Mutations in a nanobody against a Nocardia STAS domain protein

The starting design is a 112-residue nanobody (VHH) directed at a STAS domain-containing protein from Nocardia. All structures and outcomes here are computed predictions, and no affinity has been measured.

Target sequence, possibly one domain of the protein: MSSSRELPEPSNRSSMRPMDSLSVLVQREDMRSTAICMGEIDCATADQLYSAVIGALIDHTTETVEIDLTGVTFFGAAGLRVLSRLHDTAQRHSKTVTVDRISPAVRRVLAITGLEQLRHTPVRDGRL

Starting nanobody: EVQLVESGGGLVQAGGSLRLSCVASGITLGDDVLAWYRQPPGNERDWVATIVGRLKIYADSVKGRFTVSRDNAKNTLYLQMNSLEPEDTATYYCWDYDNEIWGQGTLVTVSS

The predicted pose of the binder on its target:
Amino acid sequence: MSSSRELPEPSNRSSMRPMDSLSVLVQREDMRSTAICMGEIDCATADQLYSAVIGALIDHTTETVEIDLTGVTFFGAAGLRVLSRLHDTAQRHSKTVTVDRISPAVRRVLAITGLEQLRHTPVRDGRL
Amino acid sequence: EVQLVESGGGLVQAGGSLRLSCVASGITLGDDVLAWYRQPPGNERDWVATIVGRLKIYADSVKGRFTVSRDNAKNTLYLQMNSLEPEDTATYYCWDYDNEIWGQGTLVTVSS
């Protein structure tokens, strides 16, 4: 691992009016669904991500939902909370959520928060 | 005023234990993404642990020895540190990722 990790800093996001644009396309292949995300994940769009993935996750034939974040240009604390909620829900339904494909913006946030483990099959505490 | 205040640091023998507290005022921690960092003397601040919802993640160097938790009724984040080693000597800071604020730090010194 590298000898230093970036520290979180107060964000200085652009003052341009945000377009509340996040698109989530869900593609189903047998018992696996992929939620392909494009745009920004912040407090304005996080519920949209959650709703789309939950819709795929609760389908009775779906066993795994992969969230593809390669098209994500901004990823804030609200995104981390959604990912945590989705893993919790998937575990309750005995299903899997993975986040293996991520943009540089998402990678940075996961690295500074130590949440890179969310990219892989999580190691779960068996007790909830 | 919005602030995070760490406490519980001090001098402890190797093998000992300490519990750090980070109390928030002016904000409610709720389900915020919260973390502990530490800065060893003369070194950069390093990540220690993160808590979001029920998820608790630790740096490899502290895994199995440290436990992060929160008590929303007390608006407080905790770090339980067991089996302390001299390499754990550092100033410990809490960070609220949602509100983007640092605490002021509490010094932990582990003697051999």

Numbering is sequential along each chain and follows no antibody scheme. The nanobody sits against helical target residues, including Ala77, Leu80, Arg81, Ser84, Ile112 and Thr113. CDR1 meets target Leu80 and Arg81, while CDR2 covers the surface from Arg81 and Ser84 to Leu115 and Leu118. CDR3 reaches from the target's N-terminal loop to Ala77, and its Asp98 forms a salt bridge with target Arg81. Framework residues Tyr37 and Trp47 hydrogen-bond to the target backbone at Ile112 and Thr113. Each variant is made from, and compared with, the incumbent, the best design so far.

1. Tyr97→Asp/Glu100→Met changes CDR3. Tyr97 lies against target Pro8, Ala77, Leu80, Val109, Ile112 and Thr113, and Glu100 rests on target Pro10. With this pair, the binder ends up binding far worse in the prediction. No reliable complex emerges. A carboxylate would probably be costly to bury among those mostly nonpolar residues, though the two mutations cannot be separated here.

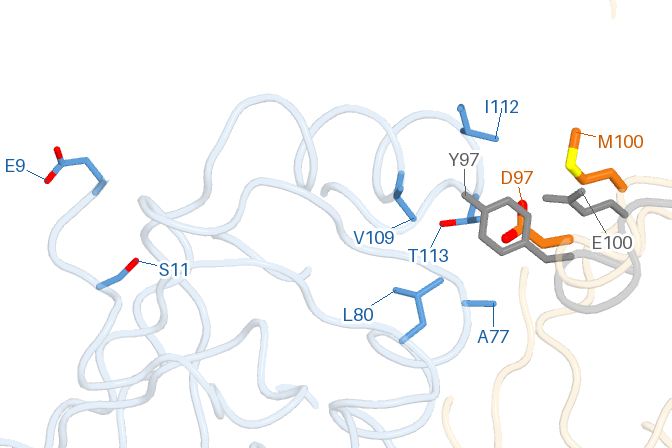
Tyr97→Asp/Glu100→Met near target Ala77, Leu80 and Ile112, with old side chains gray, new ones orange and target residues blue. These views use one predicted model apiece and draw its polar contacts as dashes; the description keeps to bonds found in a majority of the models.

2. Glu100→Ser shortens the CDR3 side chain that touches target Pro10. Introducing it leaves the predicted affinity about the same, and the incumbent stays. Ser100 makes no lasting contact. Binder Trp95 picks up target Ile112 and Thr113, while binder Trp47 loses its packing against Thr113. The glutamate's contact appears dispensable.

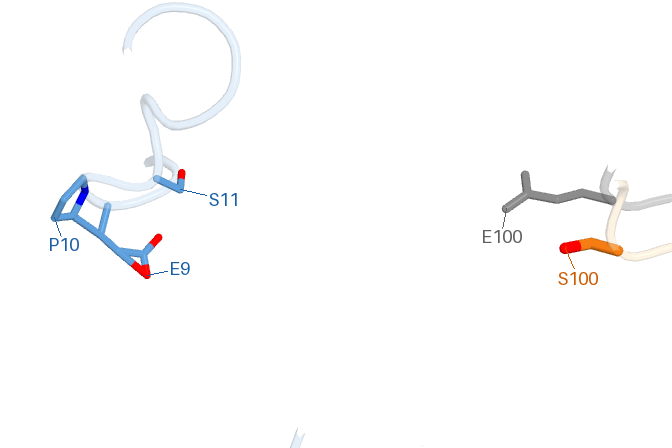
Glu100→Ser beside target Glu9, Pro10 and Ser11.

3. Thr50→Leu replaces a CDR2 residue that hydrogen-bonds to the backbone of target Thr113. It seems from the modelling that this variant binds far less strongly than the incumbent. It cannot be placed on the target with confidence. Leucine has no hydroxyl and needs more room, so it may both forfeit the bond and crowd the backbone.

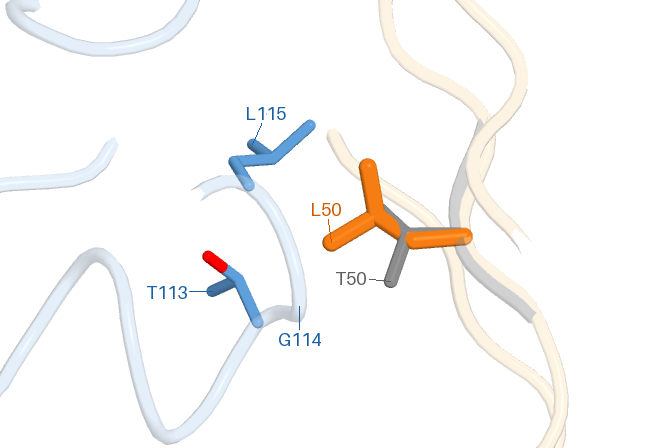
Thr50→Leu beside target Thr113, Gly114 and Leu115.

4. Leu55→Asp puts a charge in CDR2, where the leucine leans on target Leu115 and Leu118. As for this mutation, the binder is predicted to end up binding worse. Asp55 hydrogen-bonds to target Ser84 and still touches Leu118, and binder Arg54 gains contact with target Asp88. These additions apparently do not repay the lost hydrophobic contact with Leu115.

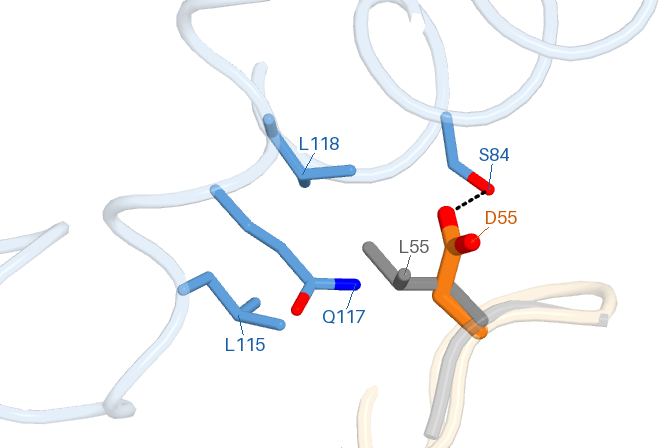
Leu55→Asp among target Ser84, Leu115, Gln117 and Leu118.

5. Gly53→Ser/Tyr97→Asn alters a CDR2 glycine that only brushes target Ser84, along with the CDR3 tyrosine that covers the patch around target Leu80 and Ile112. Introducing the pair sharply lowers the predicted affinity. The model finds no convincing arrangement. A small polar amide probably suits that patch poorly, although a side chain at position 53 could also strain CDR2.

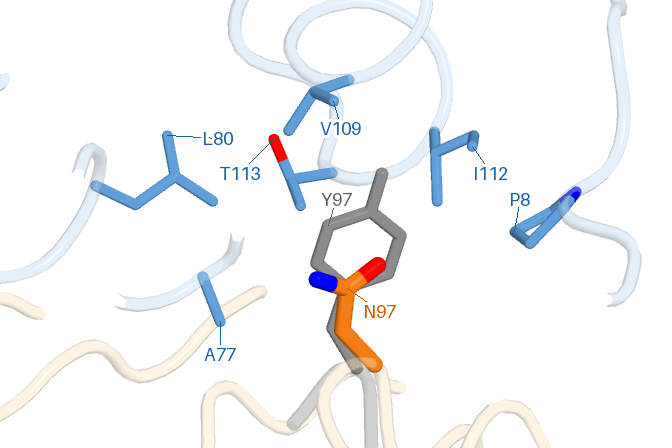
Tyr97→Asn near target Pro8, Ala77, Leu80 and Ile112.

6. Val33→Glu changes the CDR1 residue resting against target Leu80. This variant seems, by computation, to bind far less strongly than the incumbent. Its position on the target is uncertain. Although target Arg81 is nearby, the likely problem is a longer, charged side chain in a snug nonpolar space.

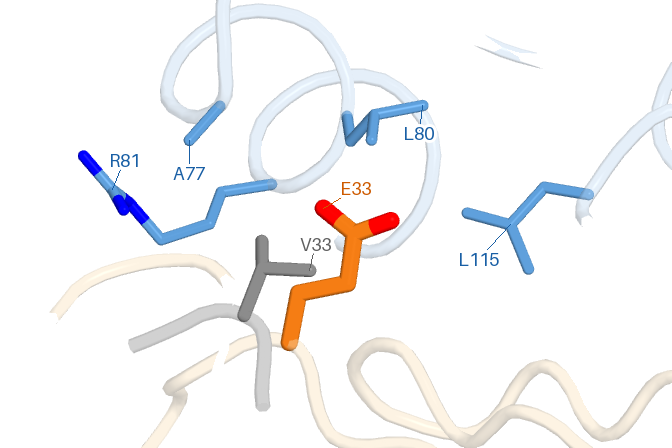
Val33→Glu near target Ala77, Leu80 and Arg81.

7. Val52→Thr changes a CDR2 residue that contacts target Arg81, Ser84 and Leu115 and hydrogen-bonds to Ser84 through its backbone. With this mutation, the binder ends up with far worse predicted binding. No dependable complex is found. Threonine has nearly the shape of valine, which points to the swap of a methyl for a hydroxyl as the cause.

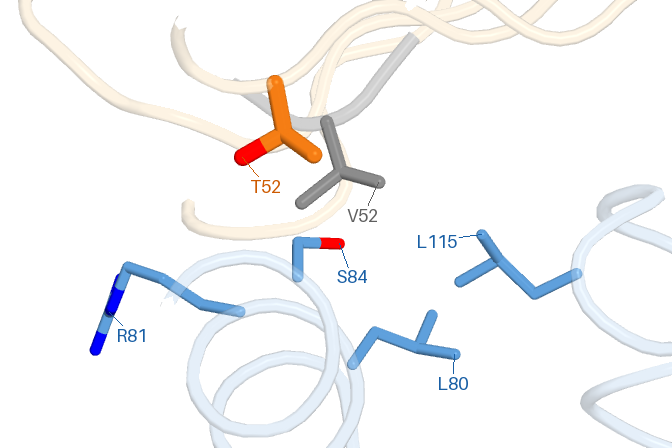
Val52→Thr among target Leu80, Arg81, Ser84 and Leu115.

8. Tyr97→Arg changes only the CDR3 tyrosine, whose neighbours include target Ala77, Leu80, Val109 and Ile112. Introducing it greatly lowers the computed affinity. The variant has no well-defined placement. Arginine is long enough to reach the patch, but its charged tip would probably give up water for little in return.

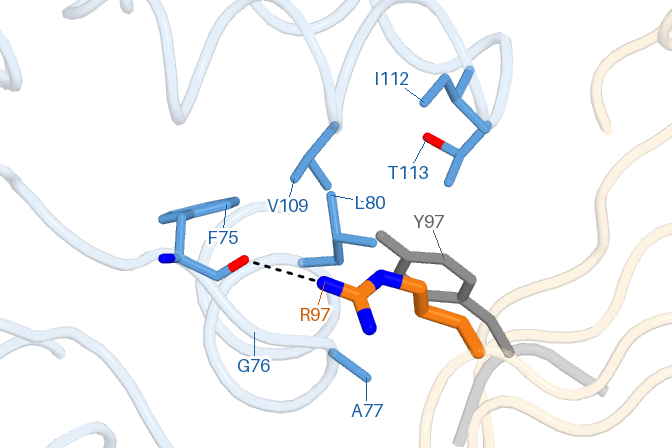
Tyr97→Arg near target Ala77, Leu80, Val109 and Ile112.

9. Val33→Tyr puts an aromatic ring in place of the small CDR1 side chain touching target Leu80. The prediction suggests that this variant binds far less strongly than the incumbent. It yields no trustworthy complex. Since tyrosine and glutamate both fare badly here, limited space is a plausible common cause.

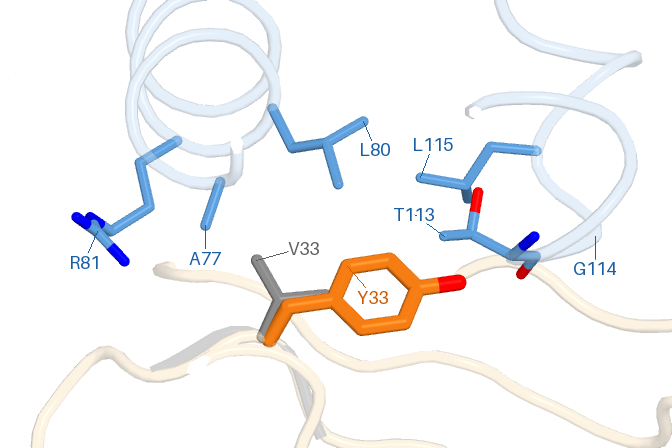
Val33→Tyr near target Leu80, Arg81, Thr113 and Leu115.

10. Tyr97→Leu substitutes an aliphatic side chain for the ring that spans target Pro8, Ala77, Leu80, Val109, Ile112 and Thr113. As for this mutation, the binder ends up binding better in the model, and the variant becomes the incumbent. Leu97 keeps only the Ala77 contact, but binder Asp31 gains a salt bridge with target Arg81 and binder Thr50 now nestles against target Thr113. A smaller residue that is still hydrophobic may let the rest of the interface seat more closely.

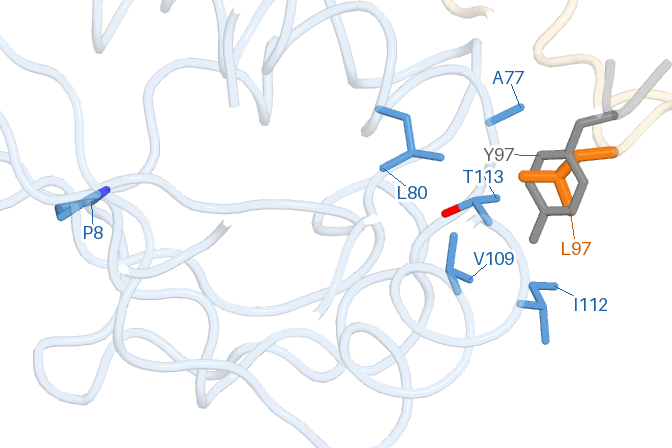
Tyr97→Leu near target Pro8, Ala77, Leu80 and Ile112.

11. Asp32→Tyr/Leu97→Tyr changes a CDR1 residue that grazes target Arg81 and returns the CDR3 leucine, which touches target Ala77, to tyrosine. Introducing both lowers the predicted affinity. Tyr32 is just as peripheral as the aspartate. Tyr97 again covers a broad patch, and binder Tyr37 and Trp95 gain contacts with the target's N-terminal loop, but binder Asp31 loses its packing against target Arg81. This fits a preference for leucine at 97, though Tyr32 may share the responsibility.

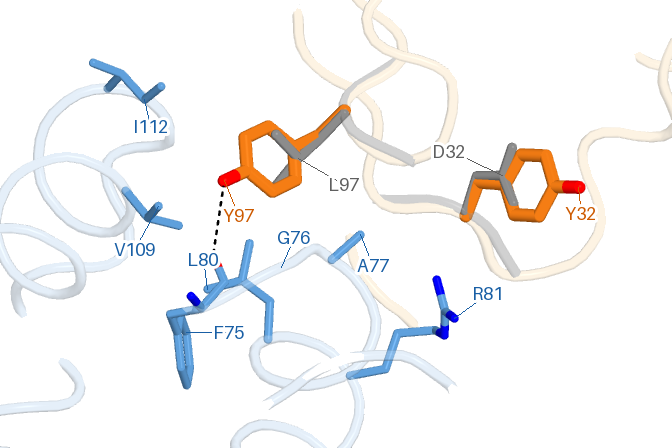
Asp32→Tyr/Leu97→Tyr near target Ala77, Leu80, Arg81 and Ile112.

12. Val52→Thr is now made alongside Leu97, in a design where the valine contacts target Arg81 and Ser84. It seems that this variant, as modelled, binds far less strongly than the incumbent. Thr52 only skims target Arg81, Ser84 and Leu115, and binder Thr50 trades its packing against target Thr113 for Leu115. The same result in both backgrounds suggests that position 52 needs a nonpolar side chain.

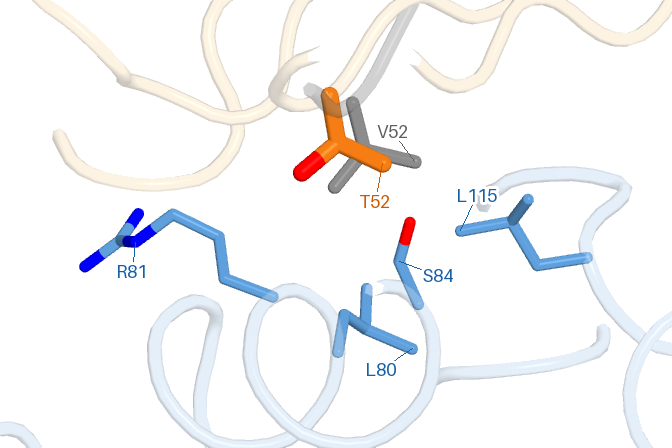
Val52→Thr beside target Arg81, Ser84 and Leu115.

13. Asp31→Gly removes the CDR1 side chain that lies along target Arg81 and forms a salt bridge with it. With this mutation, the binder is expected to end up binding worse. Gly31 hardly reaches the arginine. The lost charge pair is the simplest explanation, and added loop flexibility may contribute.

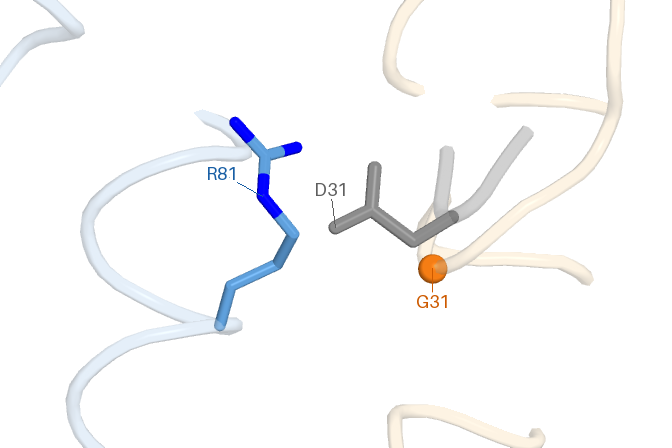
Asp31→Gly beside target Arg81.

14. Val33→Gly/Leu97→Phe changes two binder residues that both touch target Ala77, with the valine also meeting target Leu80. Introducing them lowers the predicted affinity by a wide margin. The complex is too uncertain to yield contacts. Glycine may leave a cavity over Leu80, and phenylalanine may bring back unwanted bulk, but neither effect is isolated.

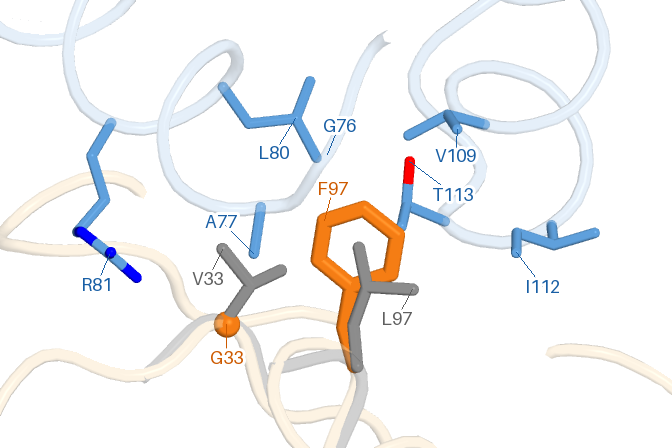
Val33→Gly/Leu97→Phe near target Ala77, Leu80 and Ile112.

15. Ile57→Ser puts a small polar residue in CDR2, where the isoleucine currently contacts target Leu115 and Leu118. The modelling suggests that this variant binds more strongly than the incumbent, which it replaces. The nanobody settles into a different position, with Ser57 hydrogen-bonded to target Gln117 and the backbone of Gly114. Binder Thr50 gains contact with target Leu115, and binder Leu55 with Gln117. This stretch of target offers polar partners that a small hydroxyl can probably use better than a bulky hydrocarbon can.

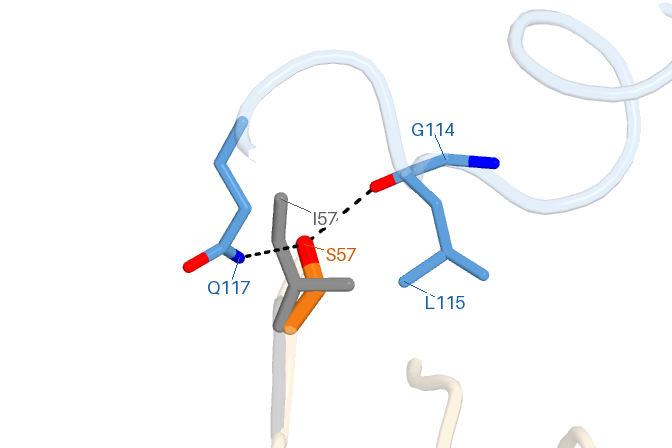
Ile57→Ser beside target Gly114, Leu115 and Gln117.

16. Val52→Leu/Lys56→Thr changes CDR2. The valine contacts target Arg81, Ser84 and Leu115, with a backbone hydrogen bond to Ser84, while the lysine scarcely touches target Gln117. As for this pair, the binder ends up with better predicted binding, and both mutations are carried forward. Leu52 lacks the Ser84 bond but extends its contacts to target Leu80. The Thr56 backbone hydrogen-bonds to target Gln117, while binder Ser57 loses its bond to that residue. Fuller hydrophobic filling and the new backbone bond may each help, and their shares are unknown.

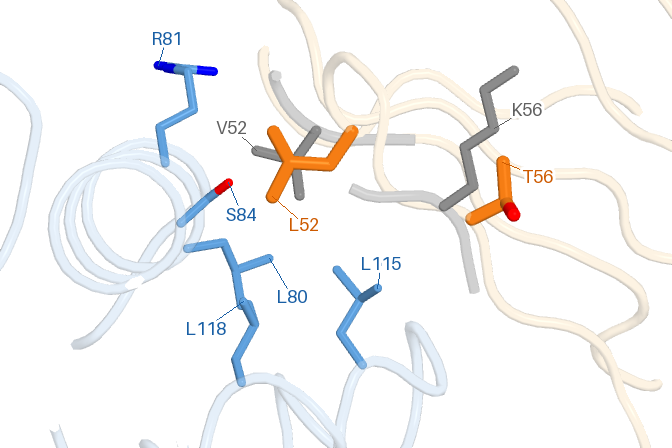
Val52→Leu/Lys56→Thr near target Leu80, Arg81, Ser84 and Leu115.

17. Leu97→Arg places a charge where the CDR3 leucine now touches target Pro8 and Ala77. Introducing it steeply lowers the computed affinity. Arg97 reaches target Ala77 and Val109, and binder Thr50 loses its packing against target Thr113. As in variant 8, a long charged side chain appears ill-suited to this nonpolar patch.

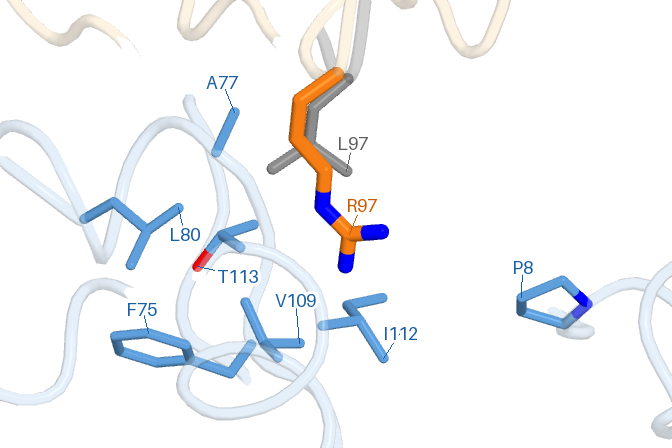
Leu97→Arg near target Pro8, Ala77, Val109 and Thr113.

18. Asp32→Phe replaces the CDR1 aspartate at the fringe of target Arg81. It seems from the prediction that this variant binds about as strongly as the incumbent, which is retained. Phe32 likewise only grazes the arginine, and binder Trp95 gains contact with target Thr113. Position 32 probably lies too far out for its chemistry to matter much.

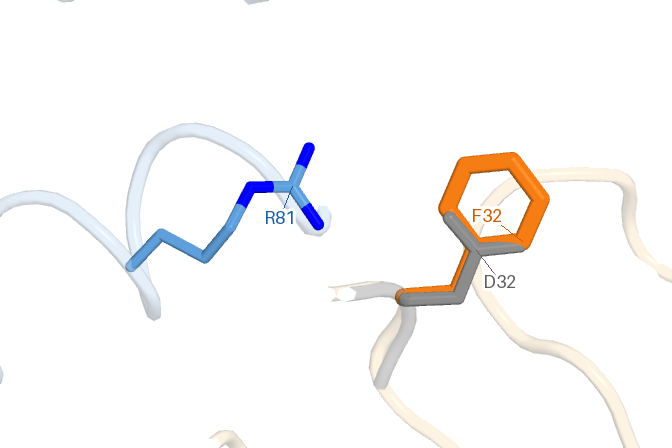
Asp32→Phe beside target Arg81.

The best design overall is variant 16, which carries Val52→Leu/Lys56→Thr/Ile57→Ser/Tyr97→Leu. Its interface is modelled with confidence, and it is predicted to bind far better than the starting nanobody.

Final nanobody: EVQLVESGGGLVQAGGSLRLSCVASGITLGDDVLAWYRQPPGNERDWVATILGRLTSYADSVKGRFTVSRDNAKNTLYLQMNSLEPEDTATYYCWDLDNEIWGQGTLVTVSS

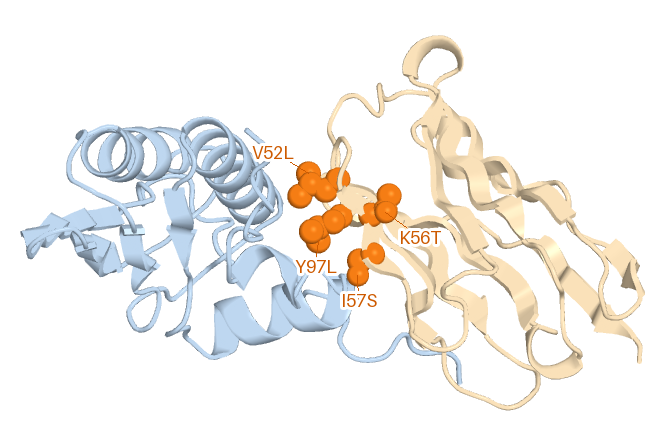
The final complex, with the target pale blue, the binder pale orange and side chains that differ from the start shown as orange spheres.

For this target, the predictions favor closely fitted aliphatic side chains over Ala77, Leu80 and Leu115. On the binder, that means valine at 33, leucine at 55 and leucine at 97, where it outperforms tyrosine despite touching less. Position 52 favors a nonpolar residue, with leucine supported only together with Thr56. Target Arg81 is best met by acidic partners: binder Asp31 appears to contribute, and Asp98, never varied, makes a further salt bridge.

Along target Ile112 to Gln117, the predictions favor hydrogen bonding. Binder Thr50 and Ser57 offer small hydroxyl side chains to the target backbone, and the backbone of binder Thr56 meets Gln117. The untested framework adds bonds from Tyr37 and Trp47 and a salt bridge from Glu44 to target Arg5, while binder Trp95 and Trp102 lie against target Leu7.

Binder positions 32 and 100 look tolerant of change. The predictions argue against charge at 33, 55 or 97, a large ring at 33, leucine at 50, threonine at 52 and removal of the side chain at 31.